Shaping a nanobody against an Acinetobacter DUF1311 protein

The target is a DUF1311 domain-containing protein from Acinetobacter, with this sequence: MEFEKILISKFGLGLLMIVMSNLSYAELVQKLSQTQYDQRLQQYTVQINETKKVLDDPSAKSDAATQKHAFCTRLKVYQQIADMSQANIKLGGANIMLMAANSFLERQKQSFTDSGMTEQVFCAASKVEH

The binder is a nanobody, which starts as: QLQLVESGGGLVQAGGSMRLSCAASGSIAGYAMGWHRQAPGKQRELVAAISGTTTYYDDSVKGRFTISRDNTKNTVYLQMNSLKVEDTAVYYCARAQVDGGRLKGYWGQGTQVTVSS

The two are predicted to dock like this:
């Protein structure tokens, strides 16, 4: 029986089918070298910077759906930074990035409370409406 | 400034039906719209939401309540069937939107729904 081959074909190498539900978790909590951590952090920073034109520019004229997509993307990326930094807490910069990402995520919890929405409800459509 | 006005509430017997309306003074297209309710002594809670074609329902109302929207009338509806006494609450319409990189909510004044046994 080839549980390993099914997981390898979709998400890379060496994982059993039982671990399939944990594959995304394992990828986010990977132990990295300092160079790998810095490269991933740079990639996440590029994604966050792409959202700034939509979200942080007061002159932006983006419609509601575009703002929602950018907001949900930023939220996802900050969660990824937090998860990666926690898993690699001994690397240079990881503790500071974890604290910064968690501070952002905590402020967004207040926004969801104030709006009456949850992340699951508000951001689910941005994943489904490809 | 956006205004949301709920209507259609009132007294209804258990097992009955009622349709709530939420008229918006501006566009609702592209926004997440929701119905919340607050029973006496309870916190306000999300009952149903619609964003694009995606809908959400609280487990206590699934199969009984239906949220819909008419973007040409800037109106959101909540069809409530098989009403129970525990559905008694003030029902609020809300629009959730991103503004300045933060998620903000805009709320109506509410409409009372009373379900008698």

The site is mostly helical. The target's F71, F112, M117, V121 and F122 offer a hydrophobic surface, with a loop backbone exposed at G116 and charged residues such as K68 and R107 nearby. Numbering runs sequentially along each chain and follows no antibody scheme.

All structures and binding outcomes here are computed, not measured. Each mutant is built on the best design so far, called the template. Substitutions are always in the binder, and the residues they touch are the target's.

1. The first mutant combines G to A at framework position 34 with R to D at position 102 in CDR3. The glycine grazes M117, and the arginine sits near the like-charged R107. The pair is predicted to render the binder neither more nor less potent, so the template stays. The alanine still only grazes M117, while the aspartate gains a salt bridge to R107 and a hydrogen bond to Q108. The cost of shedding water may offset these bonds.

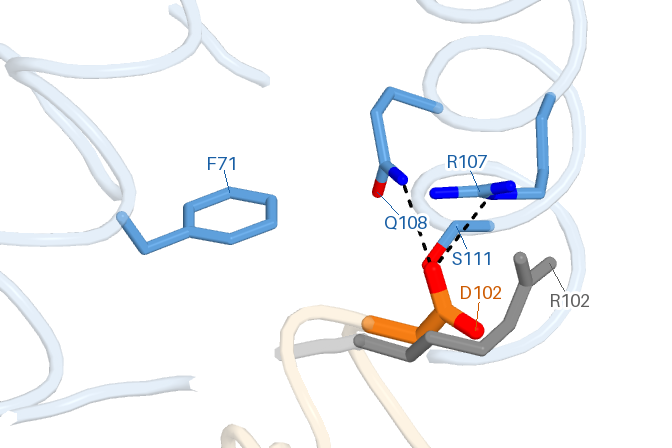
R to D at position 102 near target R107 and Q108, with the old side chain gray, the new one orange and target residues blue. Dashes in these pictures mark polar contacts in a single prediction; the text counts only contacts that most of the models share.

2. Next come Y to N at position 56 in CDR2 and G to N at position 105 in CDR3. The tyrosine rests on V121, and the glycine brushes D114 and S115. The predictions make this a likely setback. N56 keeps the V121 contact and N105 bonds to the S115 backbone, but the binder's A96, L103 and W107 each lose a contact, suggesting a disturbed fit.

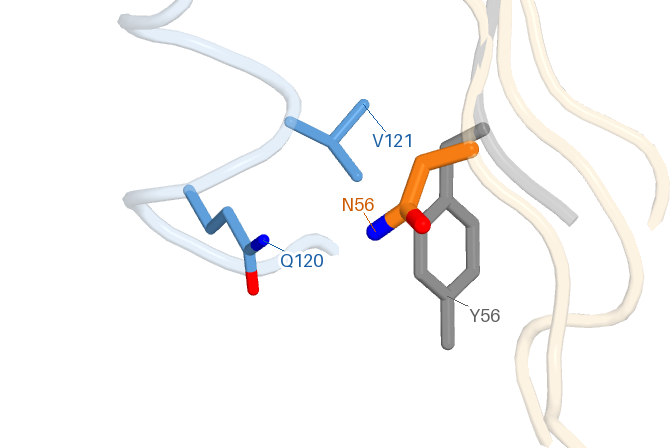
Y to N at position 56, beside target Q120 and V121.

3. In CDR1, A to I at position 29 joins A to L at position 32. The first alanine has no lasting contact, and the second meets F122. Once both substitutions are introduced, the nanobody is predicted to bind more tightly, and it becomes the template. I29 only skims A64, whereas L32 spans M117, V121 and F122. Fuller coverage of that hydrophobic patch probably outweighs the binder's A49 losing its hold on M117.

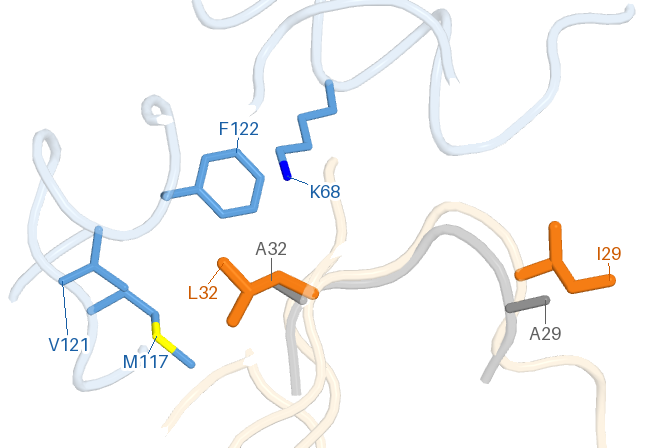
A to L at position 32 and A to I at position 29, with target M117, V121 and F122.

4. This mutant carries G to P at position 30 and Y to G at position 31. The glycine grazes A64 and A65, and the tyrosine lies against A64. Under these substitutions, the modelled interface becomes weaker. Proline now meets A64, but position 31 loses contact. Either the missing ring or an altered CDR1 shape could be responsible.

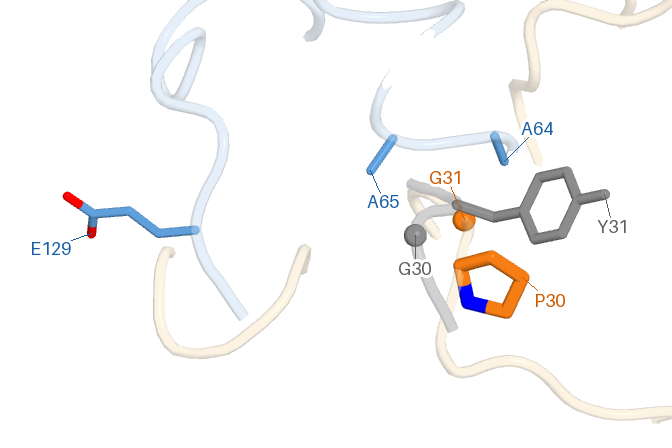
G to P at position 30 and Y to G at position 31, near target A64 and A65.

5. S to Q at position 51 in CDR2 comes with V to F at position 98 in CDR3. The serine hydrogen-bonds to K68, and the valine nestles among Q67, F71 and F122. With this pair, the binder is expected to hold the target less firmly. Glutamine keeps the K68 bond, but phenylalanine trades Q67 and F122 for L55, perhaps because it is too large for the valine's niche.

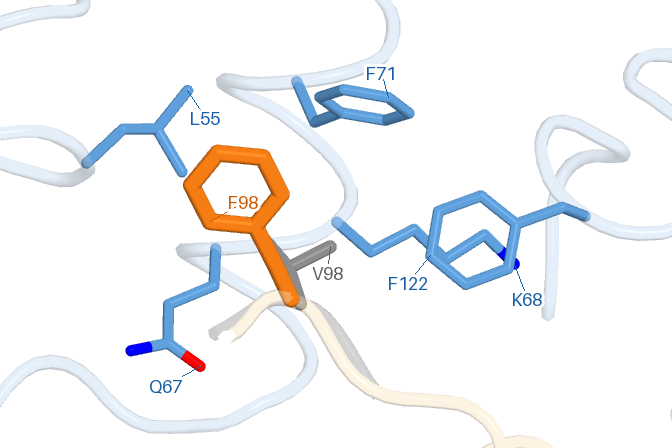
V to F at position 98, among target L55, Q67, F71 and F122.

6. I to L at position 29 and G to I at position 30 replace two residues that lightly touch A64. They leave predicted potency about the same, and the template stands. L29 brushes H130 and I30 settles against A64, which may offer too little surface to matter.

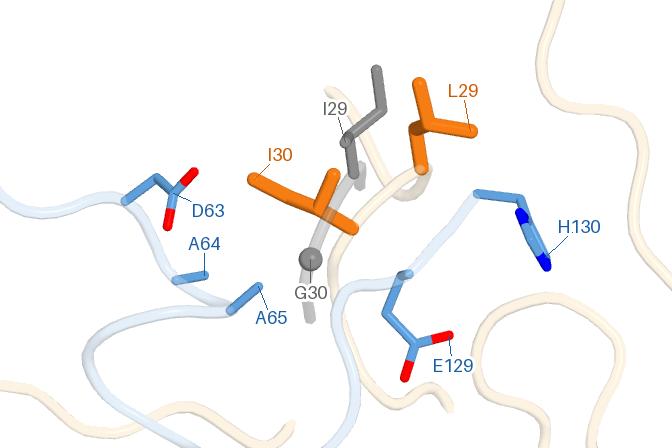
G to I at position 30 and I to L at position 29, with target A64 and H130.

7. In CDR3, G to T at position 100 accompanies G to L at position 101. Both glycines graze L55, and the second also skims F71 and Q108. The computed result is a large setback. T100 has no stable partner, while L101 meets L55 and D56 and bonds to Q108 through its backbone. These contacts do not explain the loss, but the loop may need a conformation that glycine adopts most easily.

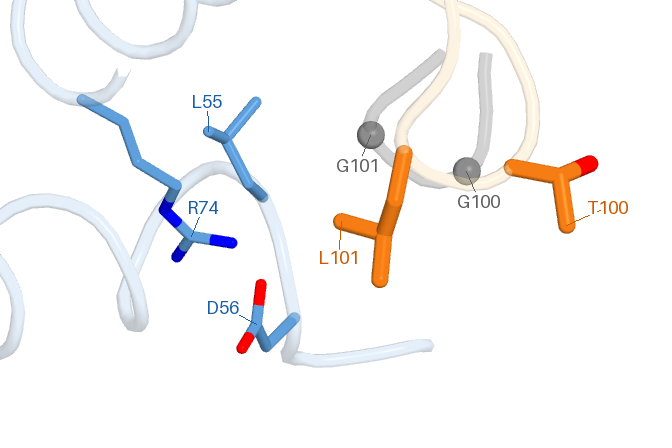
G to L at position 101 and G to T at position 100, near target L55, D56 and R74.

8. CDR2 receives A to I at position 49 and S to V at position 51. The alanine just reaches V121, and the serine bonds to K68. Once these are introduced, the nanobody becomes a weaker binder in the model. I49 presses on M117 and V121, but the binder's L32 loses V121, and valine has no hydroxyl for K68. Crowding, lost polarity or both may be the cause.

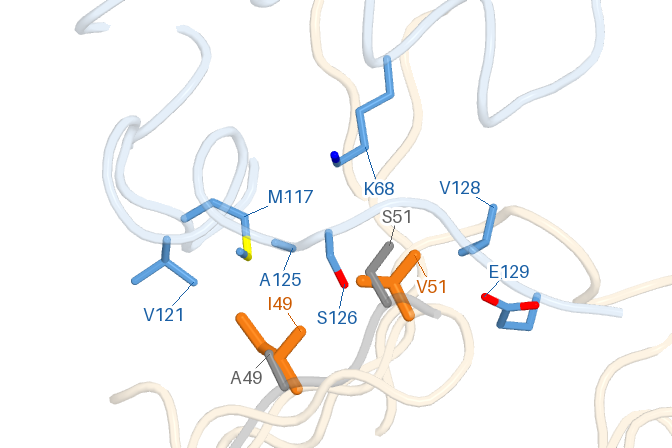
S to V at position 51 and A to I at position 49, with target K68, M117 and V121.

9. L to M at position 32 is paired with A to F at position 96 in CDR3. Both old residues touch M117 and F122, and the leucine also reaches V121. Under this pair, the predicted interface becomes stronger, giving a new template. Methionine keeps the leucine's partners, phenylalanine covers S115 and M117, and the binder's H36 trades packing against G116 for a hydrogen bond to its backbone. Better filling around M117 is a plausible reason, though neither substitution is tested alone.

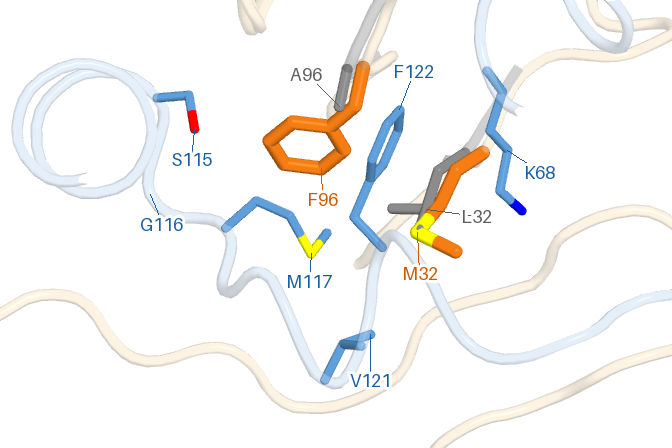
L to M at position 32 and A to F at position 96, around target S115, M117, V121 and F122.

10. M to H at position 32 changes the residue lying across M117, V121 and F122. It renders the binder less potent in the predictions. Histidine gains hydrogen bonds to K68 and the F122 backbone but gives up V121. This spot appears to prefer a flexible, nonpolar side chain to a polar ring.

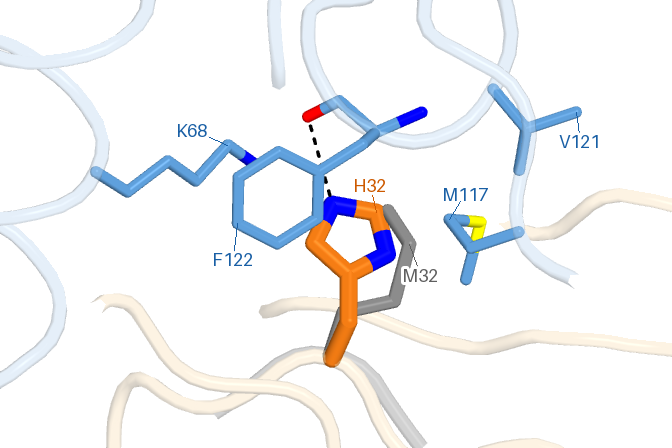
M to H at position 32, among target K68, M117, V121 and F122.

11. G to R at position 52 and G to Y at position 100 replace glycines that brush E129 and L55, respectively. This is predicted to be a wash, and neither is kept. The arginine finds no lasting partner, the tyrosine leans on P58, and the binder's S51 loses its K68 bond. Position 100 seems able to accept bulk, which casts suspicion on position 101 in mutant 7.

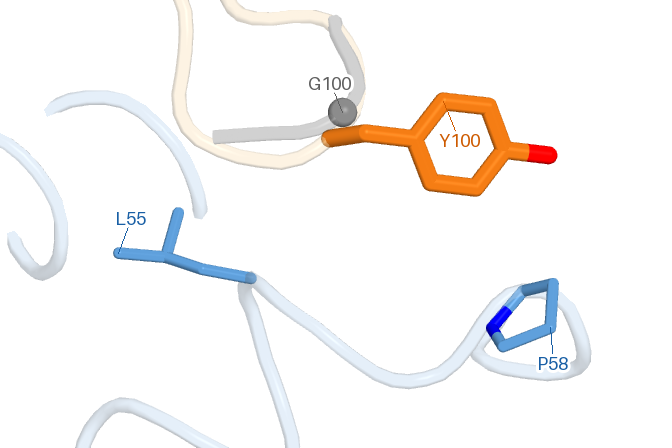
G to Y at position 100, beside target L55 and P58.

12. F to H at position 96 swaps the ring covering S115 and M117. Once it is introduced, modelled binding is neither tighter nor weaker, so phenylalanine stays. Histidine retains M117 and the binder's W107 picks up S115, while its H36 goes from bonding with G116 to resting against it. A smaller, more polar ring apparently does a similar job.

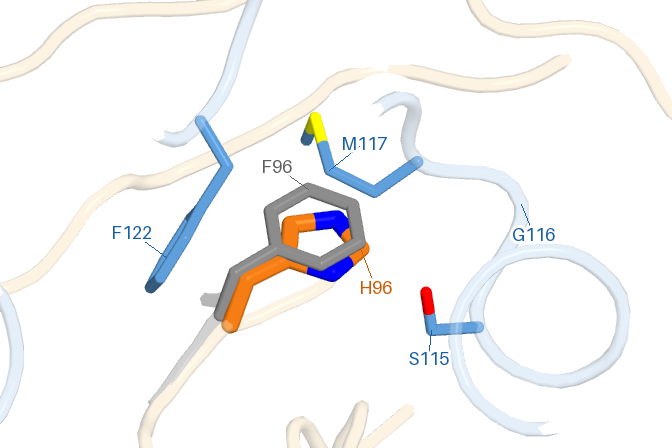
F to H at position 96, with target S115, G116 and M117.

13. T to N at position 53 comes with R to G at position 102. The threonine has no regular partner, and the arginine now only skims F71, Q108 and S111. With both substitutions, the binder is expected to hold the target about as firmly, and the template is unchanged. Contacts at both positions stay as they were, suggesting that neither side chain contributes much. Elsewhere in the binder, G100 gains a backbone bond to L55 and L103 loses F71.

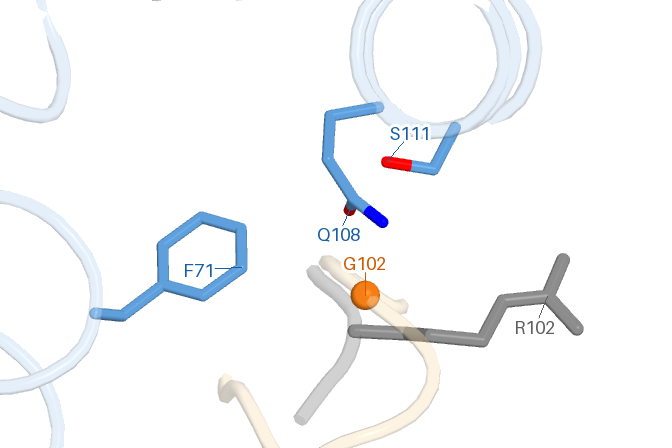
R to G at position 102, near target F71, Q108 and S111.

14. F to W at position 96 again changes the ring over S115 and M117. It is predicted to render the binder more potent, and this mutant becomes the template. Tryptophan lies against M117 and F122 and hydrogen-bonds to the S115 backbone, while the binder's H36 regains its packing against G116. The indole probably suits this spot by combining a broad nonpolar face with a hydrogen bond donor.

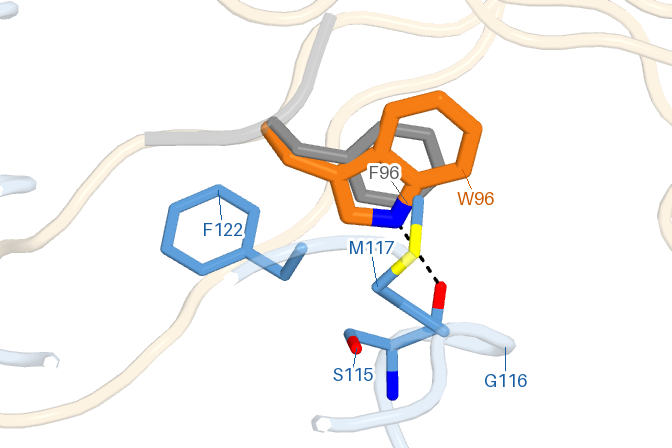
F to W at position 96, with target S115, M117 and F122.

15. I to A at position 29 is combined with T to S at position 53. The isoleucine grazes A64, and the threonine makes no consistent contact. The computed outcome is a wash, so the template stays. A29 falls out of contact and S53 just reaches E129. Undoing the isoleucine at no evident cost hints that position 32 mattered more in mutant 3.

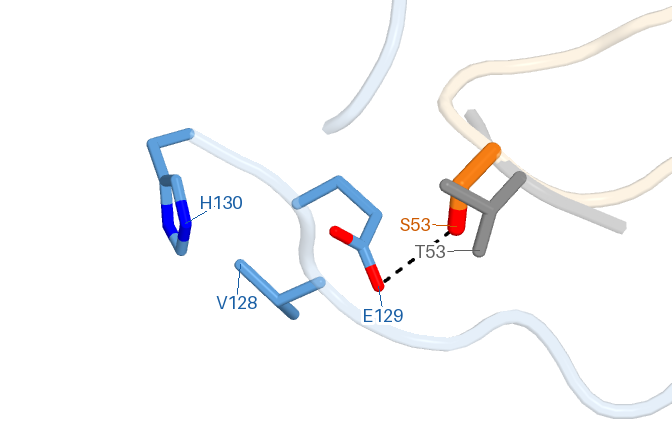
T to S at position 53, near target V128, E129 and H130.

16. G to Q at position 30 joins G to A at position 52. Both glycines brush E129, and the first also skims A64 and A65. Once these are introduced, predicted binding is neither tighter nor weaker, and they are set aside. Glutamine bonds to D63 and the A64 backbone, alanine has no stable contact, and the binder's S51 loses its K68 bond. The gains and losses may cancel.

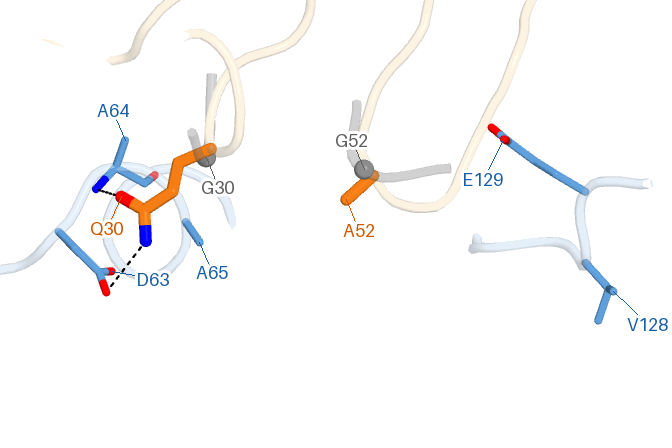
G to Q at position 30 and G to A at position 52, with target D63, A64 and E129.

17. G to S at position 101 comes with G to L at position 105. The first glycine lightly touches L55, F71 and Q108, and the second S115. Under this pair, the modelled interface becomes weaker. Serine bonds to R74 and, through its backbone, Q108, while leucine rests on S115. The binder's L103 gains a backbone bond to S111 but loses F71, so replacing the glycines may shift CDR3.

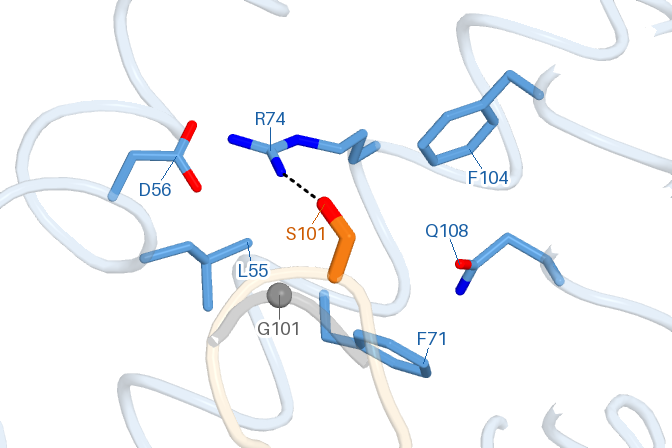
G to S at position 101, among target L55, F71, R74 and Q108.

The best design is mutant 14, which differs from the start by I29, M32 and W96. It is predicted to bind far better than the starting nanobody, and its interface is modelled with confidence.

Its sequence is: QLQLVESGGGLVQAGGSMRLSCAASGSIIGYMMGWHRQAPGKQRELVAAISGTTTYYDDSVKGRFTISRDNTKNTVYLQMNSLKVEDTAVYYCARWQVDGGRLKGYWGQGTQVTVSS

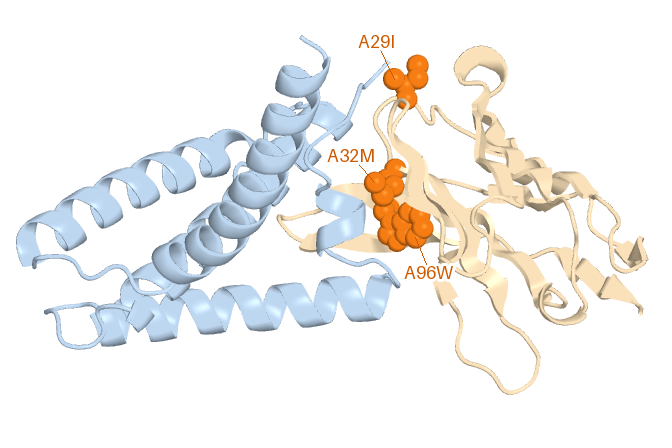
The whole final complex, with the target pale blue, the binder pale orange and the side chains that differ from the start as orange spheres.

The predictions favor a binder that covers the target's M117, V121 and F122. That calls for a flexible hydrophobic residue such as methionine or leucine at position 32 and a ring at position 96, ideally tryptophan, which also bonds to the target's S115 backbone. Around them, the binder's V98 and L103 cover F71 and F122, its L46 and Y56 rest on V121, and its Y31 meets A64. Its H36 and S51 supply hydrogen bonds to the target's G116 backbone and to K68 and E129, respectively.

The predictions disfavor histidine at position 32. They also argue for keeping the binder's G101, G105, Y31, A49, S51, Y56 and V98, although that evidence comes from paired substitutions. Extra polar contacts at positions 30 and 102 bring no clear computed gain, so filling the hydrophobic patch comes first.